# Substitutions in a minibinder against a hemerythrin-like protein

The target is a hemerythrin-like domain-containing protein from Caldithrix abyssi.

Target sequence: MAYTQKFRDQHDKLLEKAGEISKHLDEDALTKDAKVIRDMLSGLLGNLKIHLAVEDKALYPKLKNSGNPELAAVAIQYETEMGGIAEFVANYSKKWPSAYAISDDAKGFIEETKQLISALGKRIQKENDHLYKLADDFL

Starting binder: QPSYEDRSNAVSDAYDRVIALYKAGTPRSRRRAERENRRFRRRLRRAARRAKNPAVRERALEIAAGKGRLTRDQVVELQDMAPYFGQ

Backbone model:
């Protein structure tokens, strides 16, 4: 089993949950009742926050201290370039904590949710296709 | 035990239920909102006492000791704590 397989499995679950949410981004429907999508968000946001925390506190330090200069440099680069997603997730969570909050501004919710899903997809792709491949080859 | 998602959803639902009662705007609906707040805070206190992490326990008990409707910040804090209430 490759070193990053557990993290790749977590990525698959995050993308699956994001995909289900994307199917329900309809302004009129969310204005009427956002409970289903808010319940889906509990799963996505919970898993995402834990995933990011484990990456930040365990994975990235291990890669930076791996003894492989290329792996360490890429890990530092990705940490620098993508370090804002956790702050975005925190602010997003404060703005959309309930179905009422979503229904109160469904258009704003859809826009920010598309931004979150896009940022998540980009991070996952870069990690899977580059950083994680380097880590699996060396570790 | 309830899942992380179940616990997070319970916080969100309690927050919305209380908002709906306050928006109804009658003395009766306000008293019901206050009862719902107290019921939620009692359940939170019970769950918080079982948390093994001292920081989670202390903060959750502090929120539970409050009055009135939860703020959005408090809702998010409780949702972030949900994974730790079973530990």
């Amino acid at each position: 089993m490759a070193y990053t397989q557990k993290f790749r499995d977590q990525h698959d679950k995050l993308l699956e949950k994001a995909g289900e949410i994307s199917k329900h981004l309809d302004e009129d429907a969310l204005t009427k009742d956002a409970k289903v999508i808010r319940d889906m968000l509990s799963g996505l946001l919970g898993n995402l926050k834990i995933h990011l925390a484990v990456e930040d506190k365990a994975l990235y330090p291990k890669l930076k201290n791996s003894g492989n200069p290329e792996l360490a440099a890429v890990a530092i680069q990705y940490e620098t370039e993508m370090g804002g997603i956790a702050e975005f997730v925190a602010n997003y969570s404060k703005k959309w904590p309930s179905a009422y909050a979503i229904s109160d501004d469904a258009k704003g919710f859809i826009e920010e949710t598309k931004q979150l899903i896009s940022a998540l997809g980009k991070r996952i792709q870069k990690e899977n296709d580059h950083l994680y491949k380097l880590a699996d080859d060396f570790l | 035990q309830p899942s992380y998602e179940d616990r997070s959803n319970a916080v969100s639902d309690a927050y919305d239920r209380v908002i709906a009662l306050y928006k109804a705007g009658t003395p009766r609906s306000r008293r019901r909102a206050e009862r719902e707040n107290r019921r939620f805070r009692r359940r939170l206190r019970r769950a918080a006492r079982r948390a093994k992490n001292p920081a989670v326990r202390e903060r959750a008990l502090e929120i539970a000791a409050g009055k009135g409707r939860l703020t959005r910040d408090q809702v998010v804090e409780l949702q972030d704590m949900a994974p730790y209430f079973g530990q």

Nothing was measured at the bench; all structures and effects on binding are model predictions.

## Trial 1: Y4D, N9L and S12V

Together, Y4D, N9L and S12V scored far below the starting design. In the binder's first helix, Tyr4 had rested against target Gly46, Asn9 had hydrogen-bonded to target Ser42, and Ser12 had touched target Ser98. The substitutions traded a ring for a charge and removed polar groups, but the variant had no reliable placement, and no single change could be blamed.

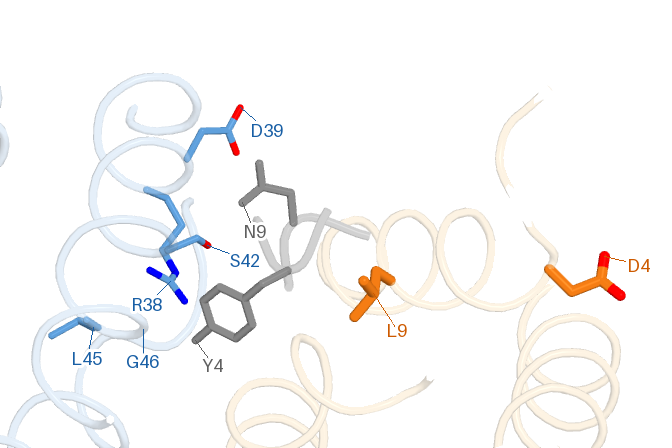
Y4D and N9L near target Asp39, Ser42 and Gly46, overlaid on the earlier pose, with old side chains gray, new ones orange and target residues blue. Throughout, dashed lines are the polar contacts of just the one model drawn; some don't hold up in repeat predictions, and the text doesn't count them.

## Trial 2: S12M

S12M was predicted to be severely damaging relative to the start. The binder's small Ser12 had sat against Ser98 in a target loop, and with methionine the model found no convincing complex. There may have been little room for a larger, nonpolar side chain.

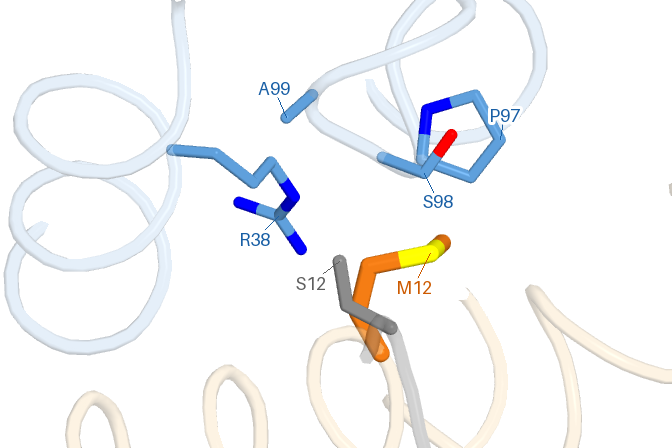
S12M beside target Arg38, Pro97 and Ser98, overlaid on the earlier pose.

## Trial 3: E5Q, D16S and V76F

The variant carrying E5Q, D16S and V76F was predicted to bind much more weakly than the start. Binder Glu5 had formed a salt bridge with target Lys17, while binder Asp16 had hydrogen-bonded to target Ser98 and the backbone of Ala99 and Tyr100. In the binder's fourth helix, Val76 had lain against target Ser93 and Lys94. Lost charges or added bulk could each explain why the docking became uncertain.

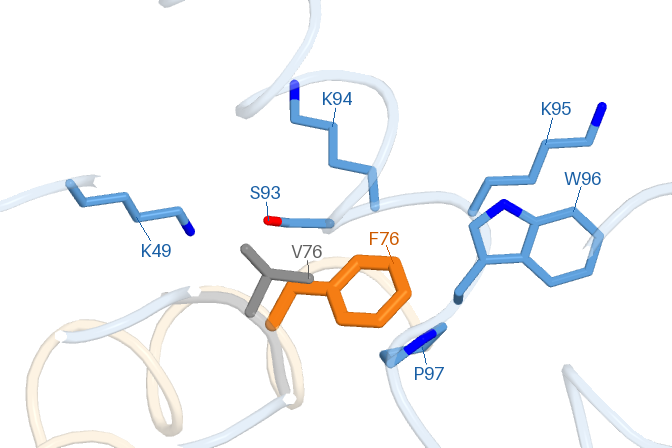
V76F near target Ser93 and Lys94, overlaid on the earlier pose.

## Trial 4: S8W, N9Y and R72W

Combining S8W, N9Y and R72W scored far below the start. Binder Ser8 and Asn9 had both hydrogen-bonded to target Ser42, and binder Arg72 to the backbone of target Lys95. No dependable pose emerged, perhaps because large, rigid rings could not reproduce that polar fit.

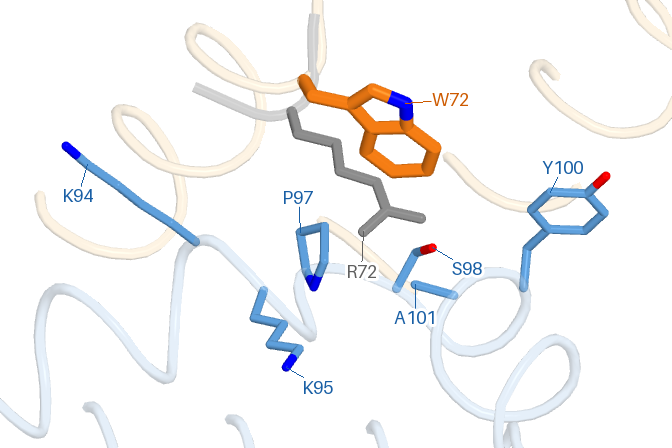
R72W near target Lys95, Pro97 and Ala101.

## Trial 5: K23L

With K23L, the binder was predicted to bind far more weakly than the start. Its Lys23 had both leaned on target Tyr100 and hydrogen-bonded to it. Leucine offers hydrocarbon surface but lacks lysine's reach and charged tip, which may be why the model could not settle on a pose.

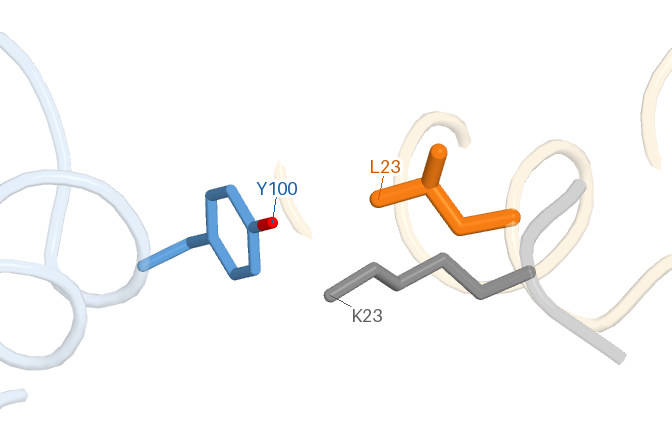
K23L beside target Tyr100, overlaid on the earlier pose.

## Trial 6: A20L

A20L was predicted to be advantageous over the start and became the running best. Binder Ala20 had made no consistent contact, whereas leucine reached target Tyr100, joining the binder's Asp16, Ile19 and Lys23 around it. Residues three or four apart share a helix face, so the longer side chain probably extended an existing patch over the aromatic ring.

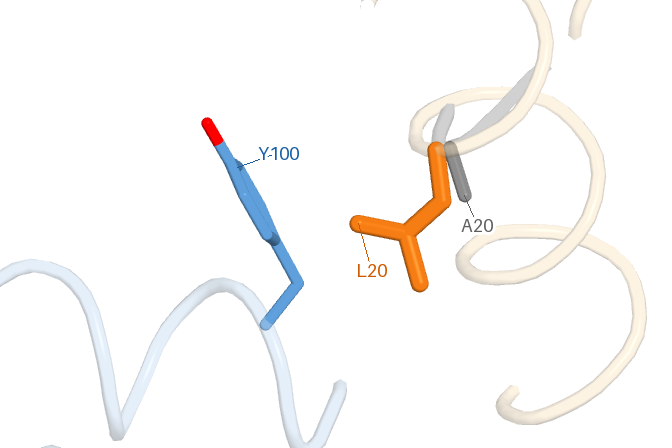
A20L beside target Tyr100.

## Trial 7: P83I

P83I scored far above the running best and was carried forward along with A20L. Pro83, in the binder's fourth helix, had no lasting contact, but isoleucine nestled against target Gly46, Lys49 and Ile50. Binder Tyr84 also came to rest on target Lys49, and binder Arg72 on target Ala101.

A glycine, an isoleucine and the hydrocarbon stem of a lysine make a plausible seat for a nonpolar side chain. Removing proline, which cannot donate a backbone hydrogen bond, may also have steadied the helix.

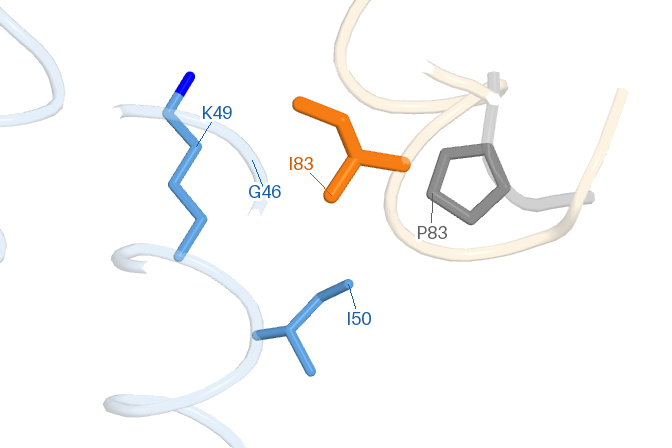
P83I beside target Gly46, Lys49 and Ile50.

## Trial 8: L20F

L20F was predicted to be highly damaging, so the running best kept leucine. Binder Leu20 had touched target Tyr100, but phenylalanine made no persistent contact. Aromatic rings can stack favorably, yet this one apparently could not adopt a suitable angle. That lost contact alone did not clearly explain so large a drop.

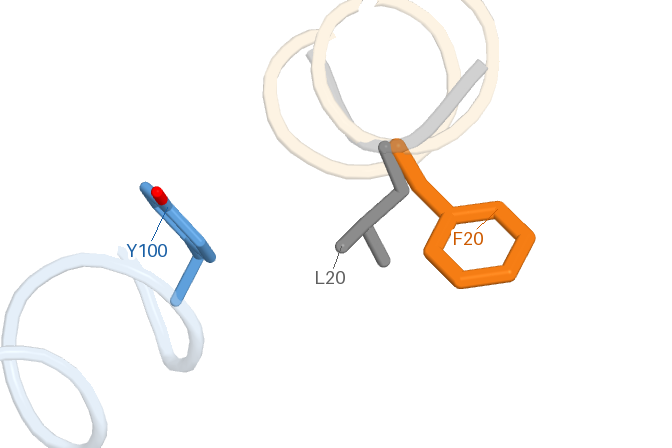
L20F near target Tyr100.

## Trial 9: I19V, L20F and K23R

I19V, L20F and K23R together scored below the running best and were not kept. Binder Val19 still touched target Tyr100, as isoleucine had, and binder Phe20 again made no regular contact. Binder Arg23 formed a salt bridge with target Asp104 in place of lysine's contact with Tyr100. Elsewhere, binder Ile83 lost target Gly46 and Lys49, and binder Arg72 lost target Ala101.

The decline was milder than with L20F alone. The salt bridge may have compensated in part, though its effect could not be separated from that of I19V.

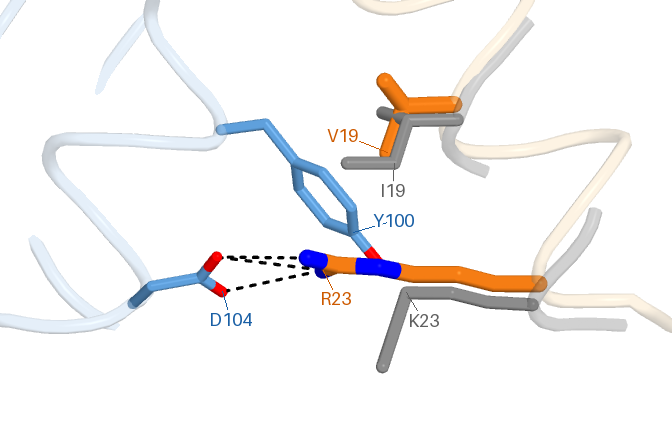
K23R and I19V near target Tyr100 and Asp104.

## Trial 10: D13E, D16A and I19V

A variant with D13E, D16A and I19V was predicted to bind much more weakly than the running best. Binder Asp13 had paired with target Lys35, despite lying near the like-charged target Asp39, and binder Ile19 had touched target Tyr100. D13E and I19V were conservative, whereas alanine could not make binder Asp16's hydrogen bonds to target Ser98, Ala99 and Tyr100. That made D16A the leading suspect for the unresolved pose, although it was never tested alone.

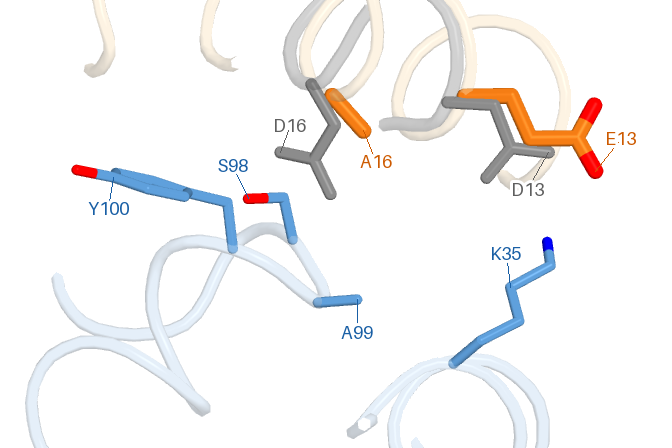
D16A and D13E near target Lys35, Ser98, Ala99 and Tyr100, overlaid on the earlier pose.

## Trial 11: E5T, N9H and K23I

The combination of E5T, N9H and K23I scored far below the running best. In that design, binder Glu5 lay against target Gly43, binder Asn9 hydrogen-bonded to target Asp39 and Ser42, and binder Lys23 touched target Tyr100. The variant could not be placed with confidence. K23I echoed the damaging K23L, but the other substitutions could also have contributed.

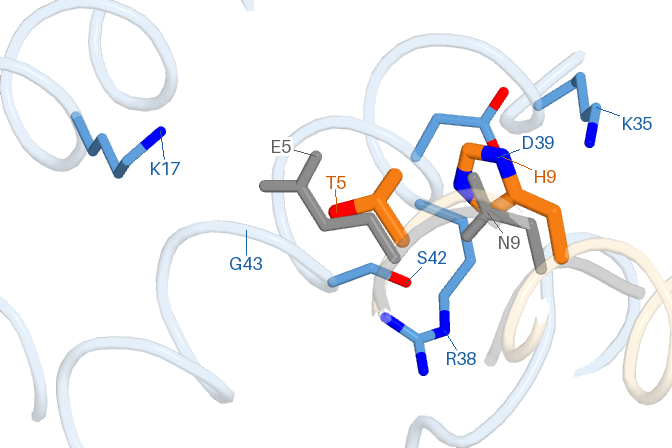
N9H and E5T near target Asp39, Ser42 and Gly43, overlaid on the earlier pose.

## Trial 12: Y4F, S8Q and I19Q

With Y4F, S8Q and I19Q, the design was predicted to bind more tightly than the running best, and all three were carried forward. Binder Phe4 gave up the hydrogen bonds that tyrosine had been making to target Asn47, but stayed on target Gly46 and reached Ile50. Binder Ser8 had only grazed target Ser42 in the previous design; the longer glutamine lay against it and hydrogen-bonded to its backbone. Binder Gln19 preserved isoleucine's contact with target Tyr100, and binder Glu5 gained one with target Ser42.

More nonpolar packing at Ile50 and a closer fit at Ser42 were both plausible sources of the gain, which belonged to the set as a whole.

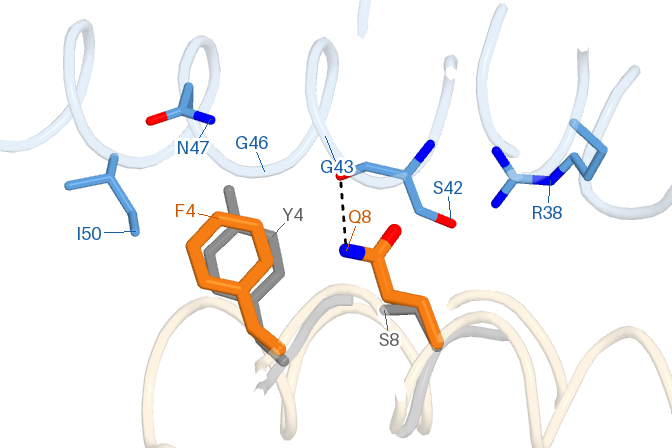
Y4F and S8Q near target Ser42, Gly46, Asn47 and Ile50.

## Trial 13: Q19I, K23A and R72H

Q19I, K23A and R72H were jointly predicted to be very damaging relative to the running best. Binder Gln19 and Lys23 had touched target Tyr100, while binder Arg72 had bonded to the backbone of target Lys95 and lain across Pro97 and Ala101. Isoleucine at position 19 had been compatible with earlier poses, so shortening the long, positively charged side chains seemed the likelier reason that no credible pose appeared.

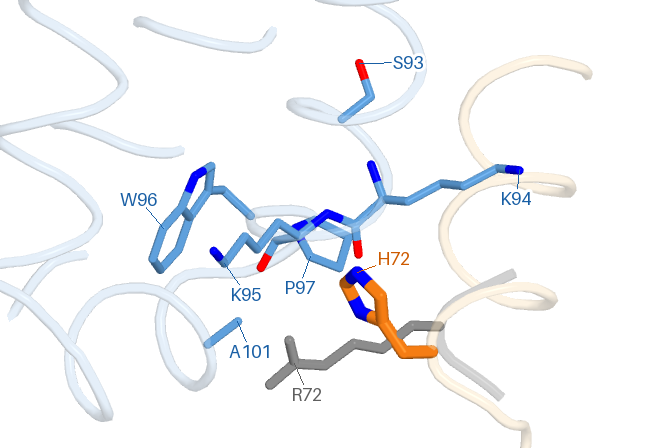
R72H near target Lys95, Pro97 and Ala101, overlaid on the earlier pose.

## Trial 14: N9L

On its own, N9L scored far below the running best. Binder Leu9 still touched target Asp39 and Ser42 but could not make asparagine's hydrogen bonds to them. Binder Asp13 also lost its unfavorable proximity to target Asp39, which was evidently not enough to compensate. Since leucine and asparagine are similar in size, the likely cost was covering polar groups without offering them a partner.

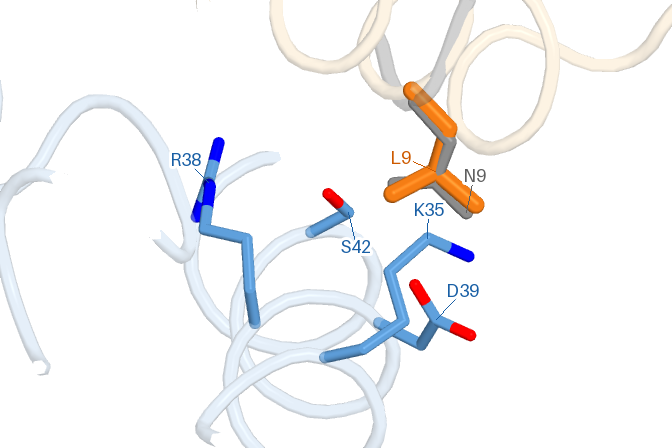
N9L beside target Asp39 and Ser42.

## Trial 15: Q79A

Q79A was predicted to bind far more weakly than the running best. Gln79, in the binder's fourth helix, had hydrogen-bonded to the backbone of target Pro97, whereas alanine made no stable contact. Binder Ser12 picked up a bond to that backbone, and binder Arg72 lost target Ala101. The replacement bond apparently did not make up for loosening the fourth helix's hold on the loop.

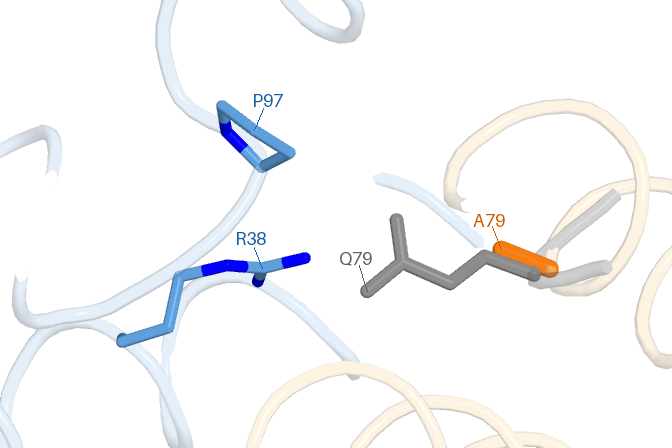
Q79A near target Arg38 and Pro97.

## Trial 16: D80S

D80S was predicted to be strongly damaging, and the running best stood. Binder Asp80's salt bridge to target Lys49 gave way to a hydrogen bond from serine. More distant contacts vanished too: binder Tyr15 with target Ser98, binder Gln19 with target Tyr100, and binder Arg72 with target Ala101. The charge pair may have helped to orient the whole binder.

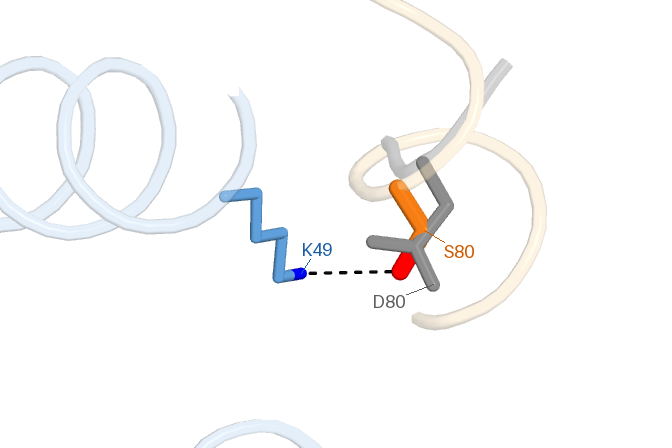
D80S beside target Lys49.

## The final design

The best design overall came from trial 12 and carried Y4F, S8Q, I19Q, A20L and P83I. It scored far above the start, with a confidently predicted interface.

Final binder: QPSFEDRQNAVSDAYDRVQLLYKAGTPRSRRRAERENRRFRRRLRRAARRAKNPAVRERALEIAAGKGRLTRDQVVELQDMAIYFGQ

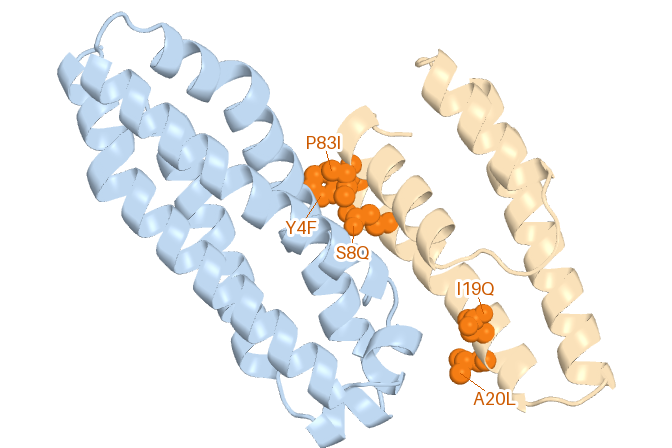
The final complex, with the target pale blue, the binder pale orange and side chains that differ from the start shown as orange spheres.

## What this target wants from a binder

The predictions favor nonpolar side chains at two sites. Binder Ile83 suited the surface formed by target Gly46, Lys49 and Ile50, which Phe4 also reached, though only as part of a combined change. Against target Tyr100, binder position 20 did better with leucine than with alanine or phenylalanine.

Elsewhere, they favor well-matched polar partners: binder Asn9 for target Asp39 and Ser42, Gln79 for the target Pro97 backbone, and a negative charge at position 80 for target Lys49. Binder position 12 appeared to need a small residue, and position 23 a long, positively charged one. Binder Gln8, Asp16 and Arg72 also looked worth keeping for their bonds to the target's backbone, although none was varied alone.

The models argue against bulk at position 12, phenylalanine at 20, and removing the polar or charged groups at 9, 23, 79 and 80.